The target is an S1 motif domain-containing protein from Bacillota, possibly a single domain of it.

Target sequence: MRERKRVSPRERDLKKQLFEKERPALNVKRGDLLKGRIYNVTDEGAFVFTEENHVGYIHPLEQDGPLKKGMVVEARVTFVRADGRVNLSLRPLKETARVVDAEKIVEYMKKRNGSMPFNDSTPPEVIKEKFGISKAAFKRALGKLFREGLIEDREGWITLK

Starting nanobody, numbered sequentially along its chain: QVQLQESGGGLVQPGGSLRLSCAASGSTSSIRFMGWYRQAPGKQREQVATINSGGVAAYADSVKGRFTISRDNAKNTVYLQMNSLKPEDTAVYYCNAVQLLSELGSVESWGQGTQVTVSS

Predicted complex (target, then binder):
Amino acid sequence: MRERKRVSPRERDLKKQLFEKERPALNVKRGDLLKGRIYNVTDEGAFVFTEENHVGYIHPLEQDGPLKKGMVVEARVTFVRADGRVNLSLRPLKETARVVDAEKIVEYMKKRNGSMPFNDSTPPEVIKEKFGISKAAFKRALGKLFREGLIEDREGWITLK
Amino acid sequence: QVQLQESGGGLVQPGGSLRLSCAASGSTSSIRFMGWYRQAPGKQREQVATINSGGVAAYADSVKGRFTISRDNAKNTVYLQMNSLKPEDTAVYYCNAVQLLSELGSVESWGQGTQVTVSS
């Protein structure tokens, strides 16, 4: 016989208070920034009560560092749900990440006399060790640098122009 | 499972008033929000007003100050008082209920709709 789990009286009272104040996200759009407090963290993700009295959800893959109950966050709306709640993200937009990654690569080459032996053929583990990013992110950043004319390939060596 | 029955639609002159009702039946204990959507011919369905179980309401900007949503929890019924009606309020009005299944999951229930026509 499985024993029933009980929600603590304090935890139940807090959730009841939040839900009685909860306002559906009627006038919220994708891309909006909302500020709020994390009221629950589970293996499924983190839950935020915003200043607008909306309930938001941050999937683990949309988090940027560890989150704790009570933390105040400012998060971007990624989706407005039909139930009146929102999905939120703390991760940088992809274009911002590509810019940051490209800057890491350029800085590395500047410290190495303007070139590096790493390219599209370099194993993912080497890329992660040297730059702290995935091979997919590395390839996207290289693509940006090539399109902008900032680097060239000289016989397998990527070189700053 | 929740069933919703709307009533109170009809034909009204501009500046007039109507009161819509929506009675919920079935498994109503977990209803988080009830509210109203509308759909005019050739337009997408839009949210008009919603109210939570604690009586907190929200309104689309186009109806603020003219429409009032309220609920009777004992009867599991919500009302939409529509005042100062305009021709652009002409639409089929749908009642909606949102049930919370978990922190991540919800179920929506919809009524069949009631026609509101504001004719000048």

All structures and effects on binding here are computed, reflecting a model's judgment of the interface rather than any measurement.

What happens if we change leucine 104 to lysine in the binder's CDR3?

Prediction: The mutant ranks lower, and the starting design remains the template. Leu104 rests against the target's Glu44, Phe47 and Tyr57, with a backbone hydrogen bond to Arg81. With lysine, the model finds no reliable binding arrangement. Despite the nearby glutamate, this largely aromatic patch probably suits a hydrophobic side chain better than a charge.

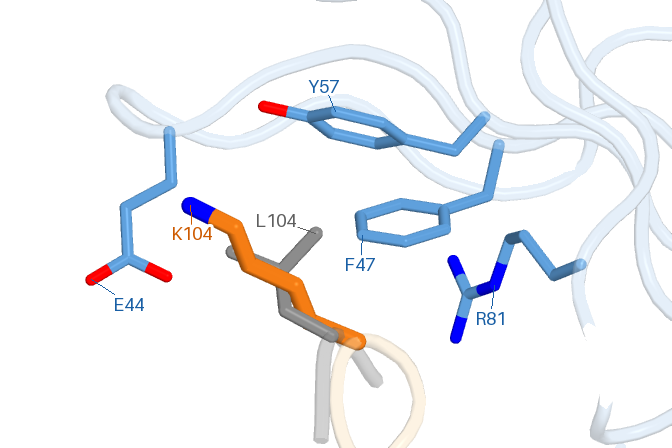
Leucine 104 to lysine beside target Glu44, Phe47, Tyr57 and Arg81, with the old side chain gray, the new one orange and target residues blue. Each close-up shows one of several predicted models, with close polar atoms joined by dashes; the text goes by what most predictions agree on, which may be fewer bonds.

How about threonine 50 to aspartate in CDR2, together with leucine 104 to valine?

Prediction: The pair is predicted to impair binding and is dropped. Binder Thr50 lies against target Pro24, and the mutant has no dependable placement. Aspartate may put a charge on a nonpolar contact, while the shorter valine may fall short of the target's aromatic rings. Either could be responsible.

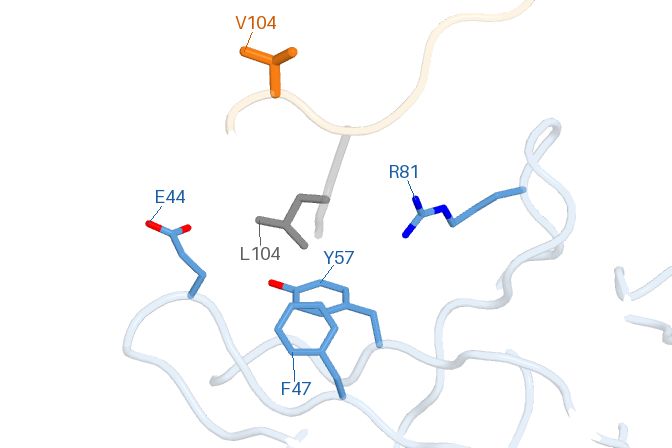
Leucine 104 to valine, laid onto the template's pose, with target Glu44, Phe47, Tyr57 and Arg81.

What do we get from alanine 58 to leucine in CDR2 and serine 106 to threonine in CDR3?

Prediction: Affinity is expected to fall, so the template stays. Binder Ala58 touches target Pro24, and Ser106 sits against target Asp83 and hydrogen bonds to it. The mutant cannot be docked with confidence. Both replacements add bulk, so crowding at either site is plausible.

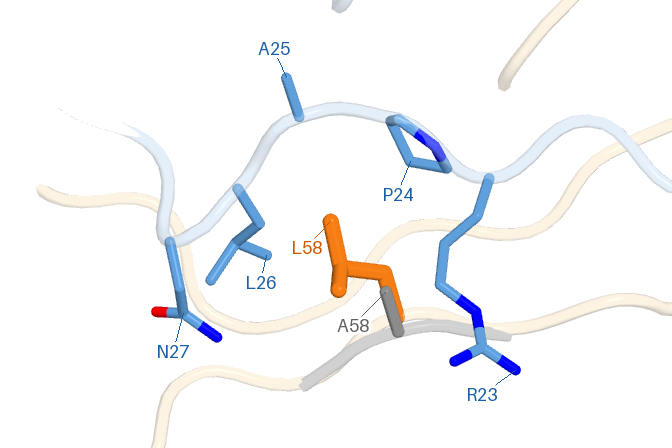
Alanine 58 to leucine, laid onto the template's pose, with target Arg23, Pro24, Ala25, Leu26 and Asn27.

Suppose we change asparagine 52 to arginine in CDR2?

Prediction: This mutant ranks below the template and is set aside. Asn52 hydrogen bonds to the backbone of target Phe19, Glu20 and Glu22, where a helix gives way to a loop. Arginine leaves the complex unresolved. Acidic neighbors might seem to invite it, but these bonds are to the backbone and probably depend on the short reach of the amide.

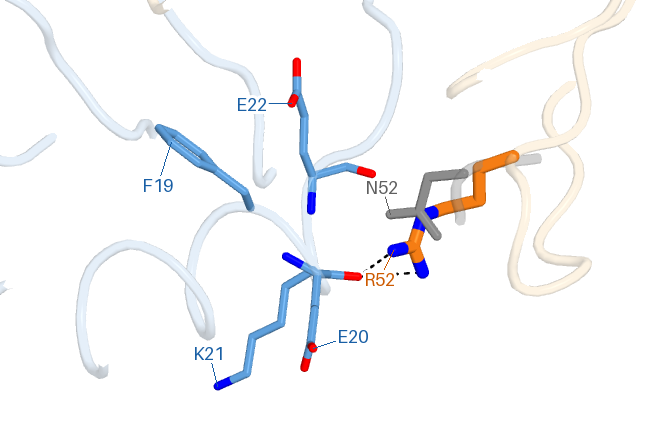
Asparagine 52 to arginine beside target Phe19, Glu20, Lys21 and Glu22.

What follows from tyrosine 59 to glutamine in CDR2 with leucine 100 to phenylalanine in CDR3?

Prediction: The mutant ranks far higher and becomes the template. Binder Tyr59 only grazes target Leu26 and Asn27, whereas Gln59 hydrogen bonds to Asn27 through its own backbone. Leu100 hardly reaches target Phe19 and Arg85, whereas Phe100 settles against Asp83 and Arg85. A flat ring can stack well on arginine, but this pair alone cannot tell us which replacement matters more.

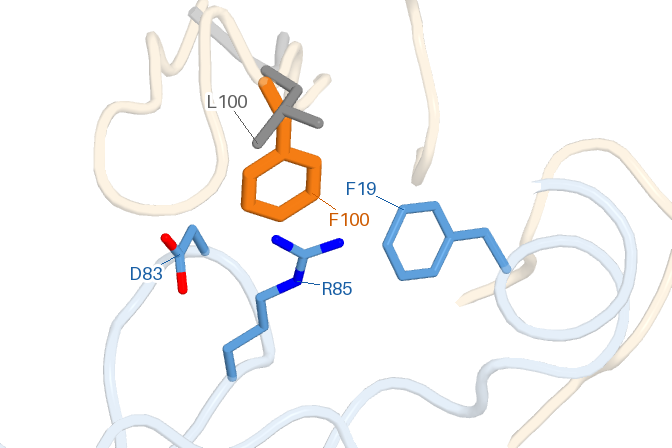
Leucine 100 to phenylalanine with target Phe19, Asp83 and Arg85.

Where does glutamine 59 to methionine take us, combined with glutamate 108 to tryptophan in CDR3?

Prediction: Binding is predicted to be greatly impaired, and neither replacement is kept. In the template, Gln59 bonds to target Asn27, while Glu108 leans on target Ala82 and hydrogen bonds to the backbone of Asp83. The mutant yields no trustworthy complex. Tryptophan may be too bulky for this loop, or methionine may unsettle CDR2.

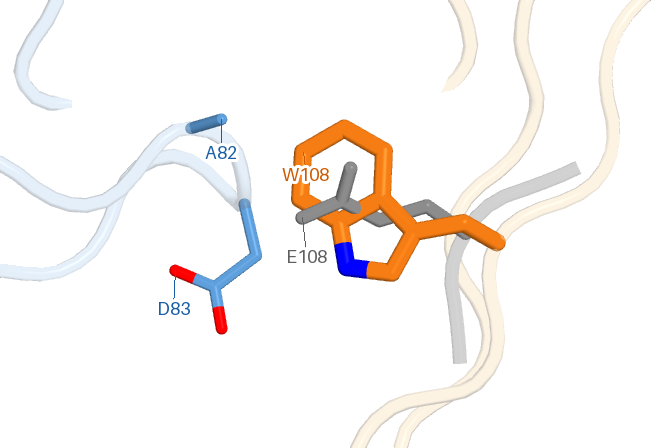
Glutamate 108 to tryptophan beside target Ala82 and Asp83.

And glutamate 108 to glutamine on its own?

Prediction: This replacement is expected to enhance affinity and joins the template. Gln108 still rests on target Ala82, although the hydrogen bond to the Asp83 backbone is gone. The contacts do not explain the gain. One possibility is that removing a negative charge near Asp83 relieves repulsion while preserving the side chain's shape.

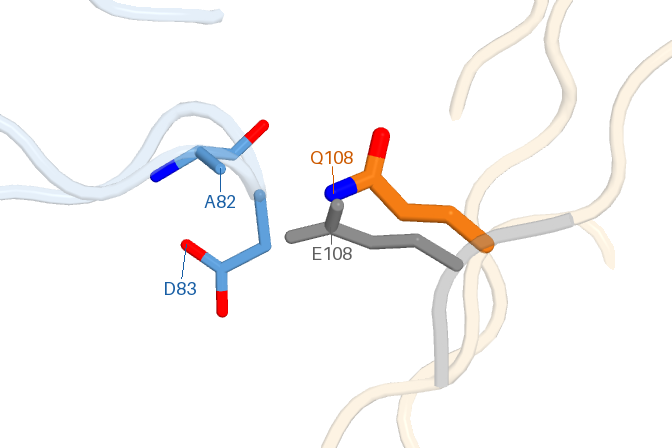
Glutamate 108 to glutamine beside target Ala82 and Asp83.

What if CDR3 takes both valine 98 to proline and phenylalanine 100 to leucine?

Prediction: The mutant ranks far lower, leaving the template unchanged. Pro98 touches target Asp83 as valine does, but Leu100 merely brushes Arg85. Elsewhere, binder Asn52, Ala57 and Glu103 lose hydrogen bonds to target Glu20, Arg23 and Tyr39, respectively, while binder Asp61 gains one to Asn27. Losing the ring and constraining the backbone with proline may together shift the whole fit.

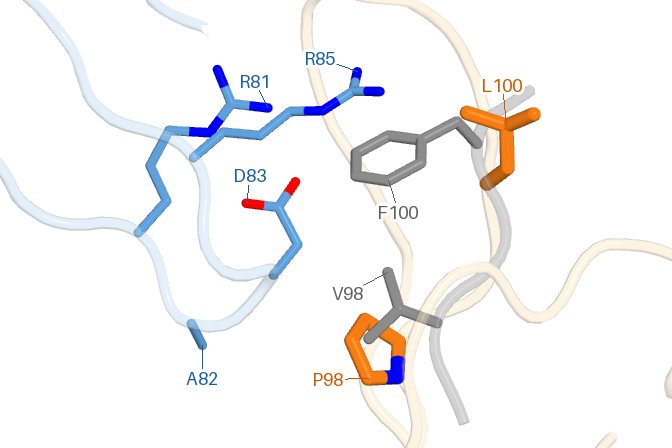
Phenylalanine 100 to leucine and valine 98 to proline, with target Arg81, Ala82, Asp83 and Arg85.

How do threonine 50 to tryptophan and phenylalanine 100 to tryptophan fare together?

Prediction: They are expected to reduce affinity sharply and are discarded. Trp50 extends beyond target Pro24 to Arg23 and Leu26, and hydrogen bonds to the Pro24 backbone. Trp100 keeps target Arg85 but loses Asp83. Other contacts appear, including a backbone bond from binder Ser102 to Arg85, yet binder Arg32 loses its packing on target Phe19 and its salt bridge to Glu22. The large rings may displace CDR1, so new contacts need not mean a better fit.

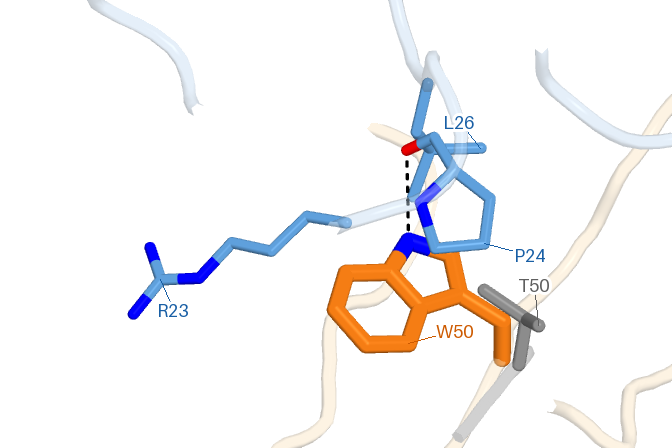
Threonine 50 to tryptophan with target Arg23, Pro24 and Leu26.

What does phenylalanine 100 to glutamine do?

Prediction: It is predicted to impair binding, so Phe100 stays. Gln100 leaves target Asp83 and scarcely meets Arg85. Binder Glu103 gains a hydrogen bond to target Asn40 but stops packing against Tyr39. A flexible amide apparently cannot replace the ring's broad surface.

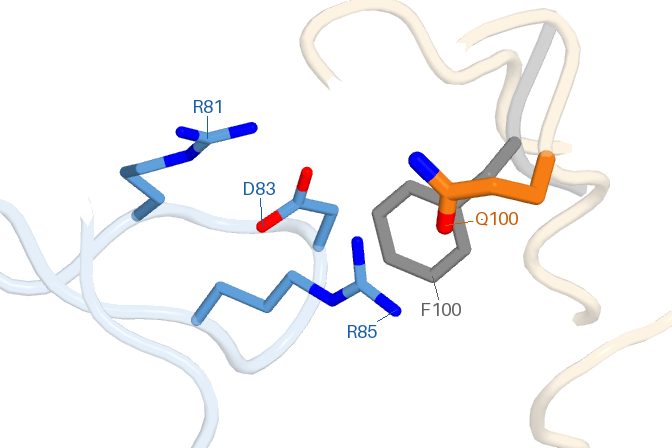
Phenylalanine 100 to glutamine with target Arg81, Asp83 and Arg85.

Now consider valine 56 to asparagine in CDR2 with serine 106 to asparagine: what would you expect?

Prediction: The pair ranks far below the template and is not retained. Asn56 lies against target Arg23 just as valine does, Asn106 preserves serine's packing and hydrogen bond with target Asp83, and binder Thr50 even gains contact with Leu26. These contacts leave the large drop unexplained.

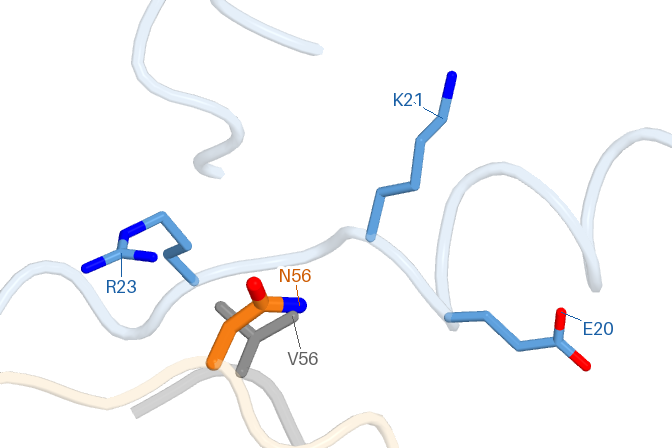
Valine 56 to asparagine with target Glu20, Lys21 and Arg23.

What comes of alanine 58 to phenylalanine alongside glutamine 59 to histidine?

Prediction: A large loss of affinity is expected, and the template stands. Phe58 presses against target Arg23 and Leu26, which alanine only skims in this template. However, His59 loses the backbone bond to target Asn27, and binder Ala57 and Glu103 lose their bonds to Arg23 and Tyr39. The added bulk may pry CDR2 away from the target loop, though we cannot separate the two replacements.

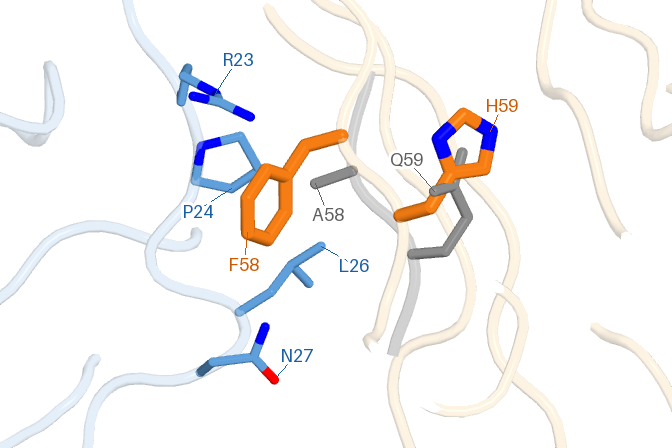
Alanine 58 to phenylalanine and glutamine 59 to histidine, with target Arg23, Pro24, Leu26 and Asn27.

What about phenylalanine 100 to leucine by itself?

Prediction: The mutant ranks lower, and the template keeps Phe100. Leucine contacts target Asp83 but no longer packs against Arg85, and binder Arg32 loses its salt bridge to target Glu22. This isolates a benefit of the ring over the original leucine. The steeper fall when Pro98 accompanies it suggests that proline carries its own cost.

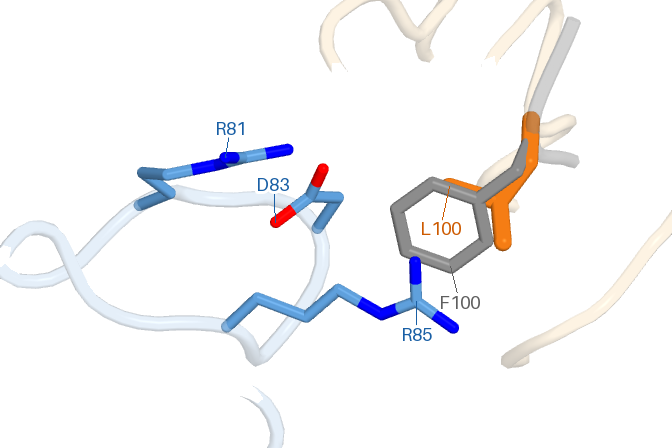
Phenylalanine 100 to leucine with target Arg81, Asp83 and Arg85.

What happens with phenylalanine 33 to aspartate in CDR1 plus leucine 104 to lysine?

Prediction: These replacements are predicted to impair binding severely, and both are dropped. Binder Phe33 covers target Glu22 and Pro24, while Leu104 meets Glu44, Phe47 and Tyr57. No convincing arrangement emerges for the mutant. Both hydrophobic contacts receive a charge, and Asp33 may repel Glu22. Since Lys104 alone already ranks lower in the starting design, aspartate's share is uncertain.

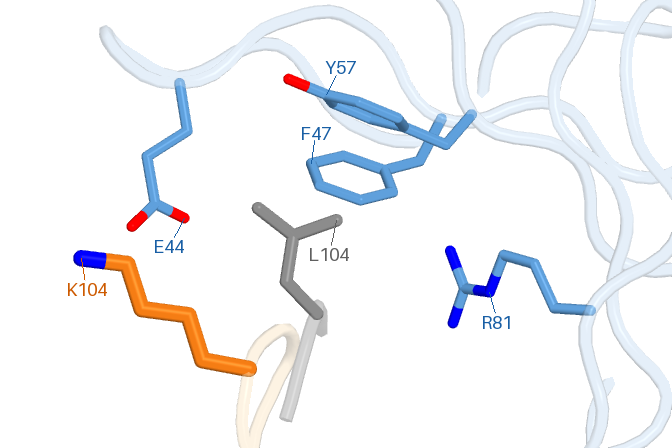
Leucine 104 to lysine, laid onto the template's pose, with target Glu44, Phe47, Tyr57 and Arg81.

How does the binder respond to arginine 32 to histidine in CDR1 and serine 53 to threonine in CDR2?

Prediction: The mutant is predicted to improve binding and becomes the template. His32 keeps the contact with target Phe19 and trades the salt bridge to Glu22 for a hydrogen bond. It also removes a positive charge close to target Arg85, which may relieve repulsion. Binder Glu103 gains a hydrogen bond to target Asn40. Neither serine nor threonine at 53 makes a lasting target contact, so His32 is the likelier cause, although it is not tested alone.

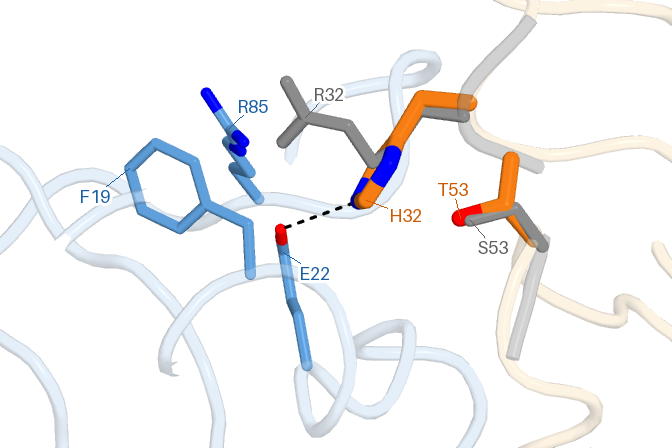
Arginine 32 to histidine and serine 53 to threonine, with target Phe19, Glu22 and Arg85.

The best design overall therefore carries His32, Thr53, Gln59, Phe100 and Gln108. It ranks far higher than the start, and its predicted interface is moderately confident.

Final sequence: QVQLQESGGGLVQPGGSLRLSCAASGSTSSIHFMGWYRQAPGKQREQVATINTGGVAAQADSVKGRFTISRDNAKNTVYLQMNSLKPEDTAVYYCNAVQFLSELGSVQSWGQGTQVTVSS

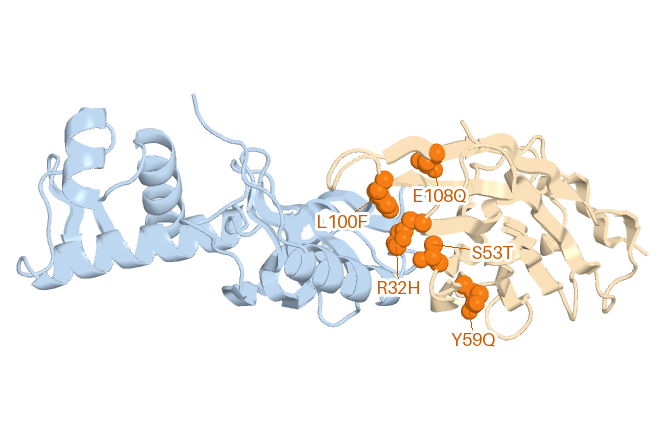
The final complex, with the target pale blue, the binder pale orange and side chains that differ from the start as orange spheres.

So what does this target want from a binder? Along the target's stretch from Phe19 to Asn27, the predictions favor a ring at binder position 33 over Pro24, a short amide at 52 to bond with the backbone, and compact residues at 50, 56 and 58. Binder Ala57 and Gln59 add bonds through their own backbones. Several of these preferences rest only on paired replacements.

Around target Ala82, Asp83 and Arg85, they favor phenylalanine at binder position 100 and neutral glutamine at 108, supported by Val98 and Ser106, and probably histidine over arginine at 32. Binder Leu104 supplies a hydrophobic contact at target Tyr57, while Glu103, never varied, forms a salt bridge with Lys15 and hydrogen bonds with Tyr39 and Asn40.

The predictions argue against charges on the hydrophobic contacts, like charges near target Asp83 or Arg85, proline at binder position 98, and bulky CDR2 side chains that add packing at the expense of existing polar contacts.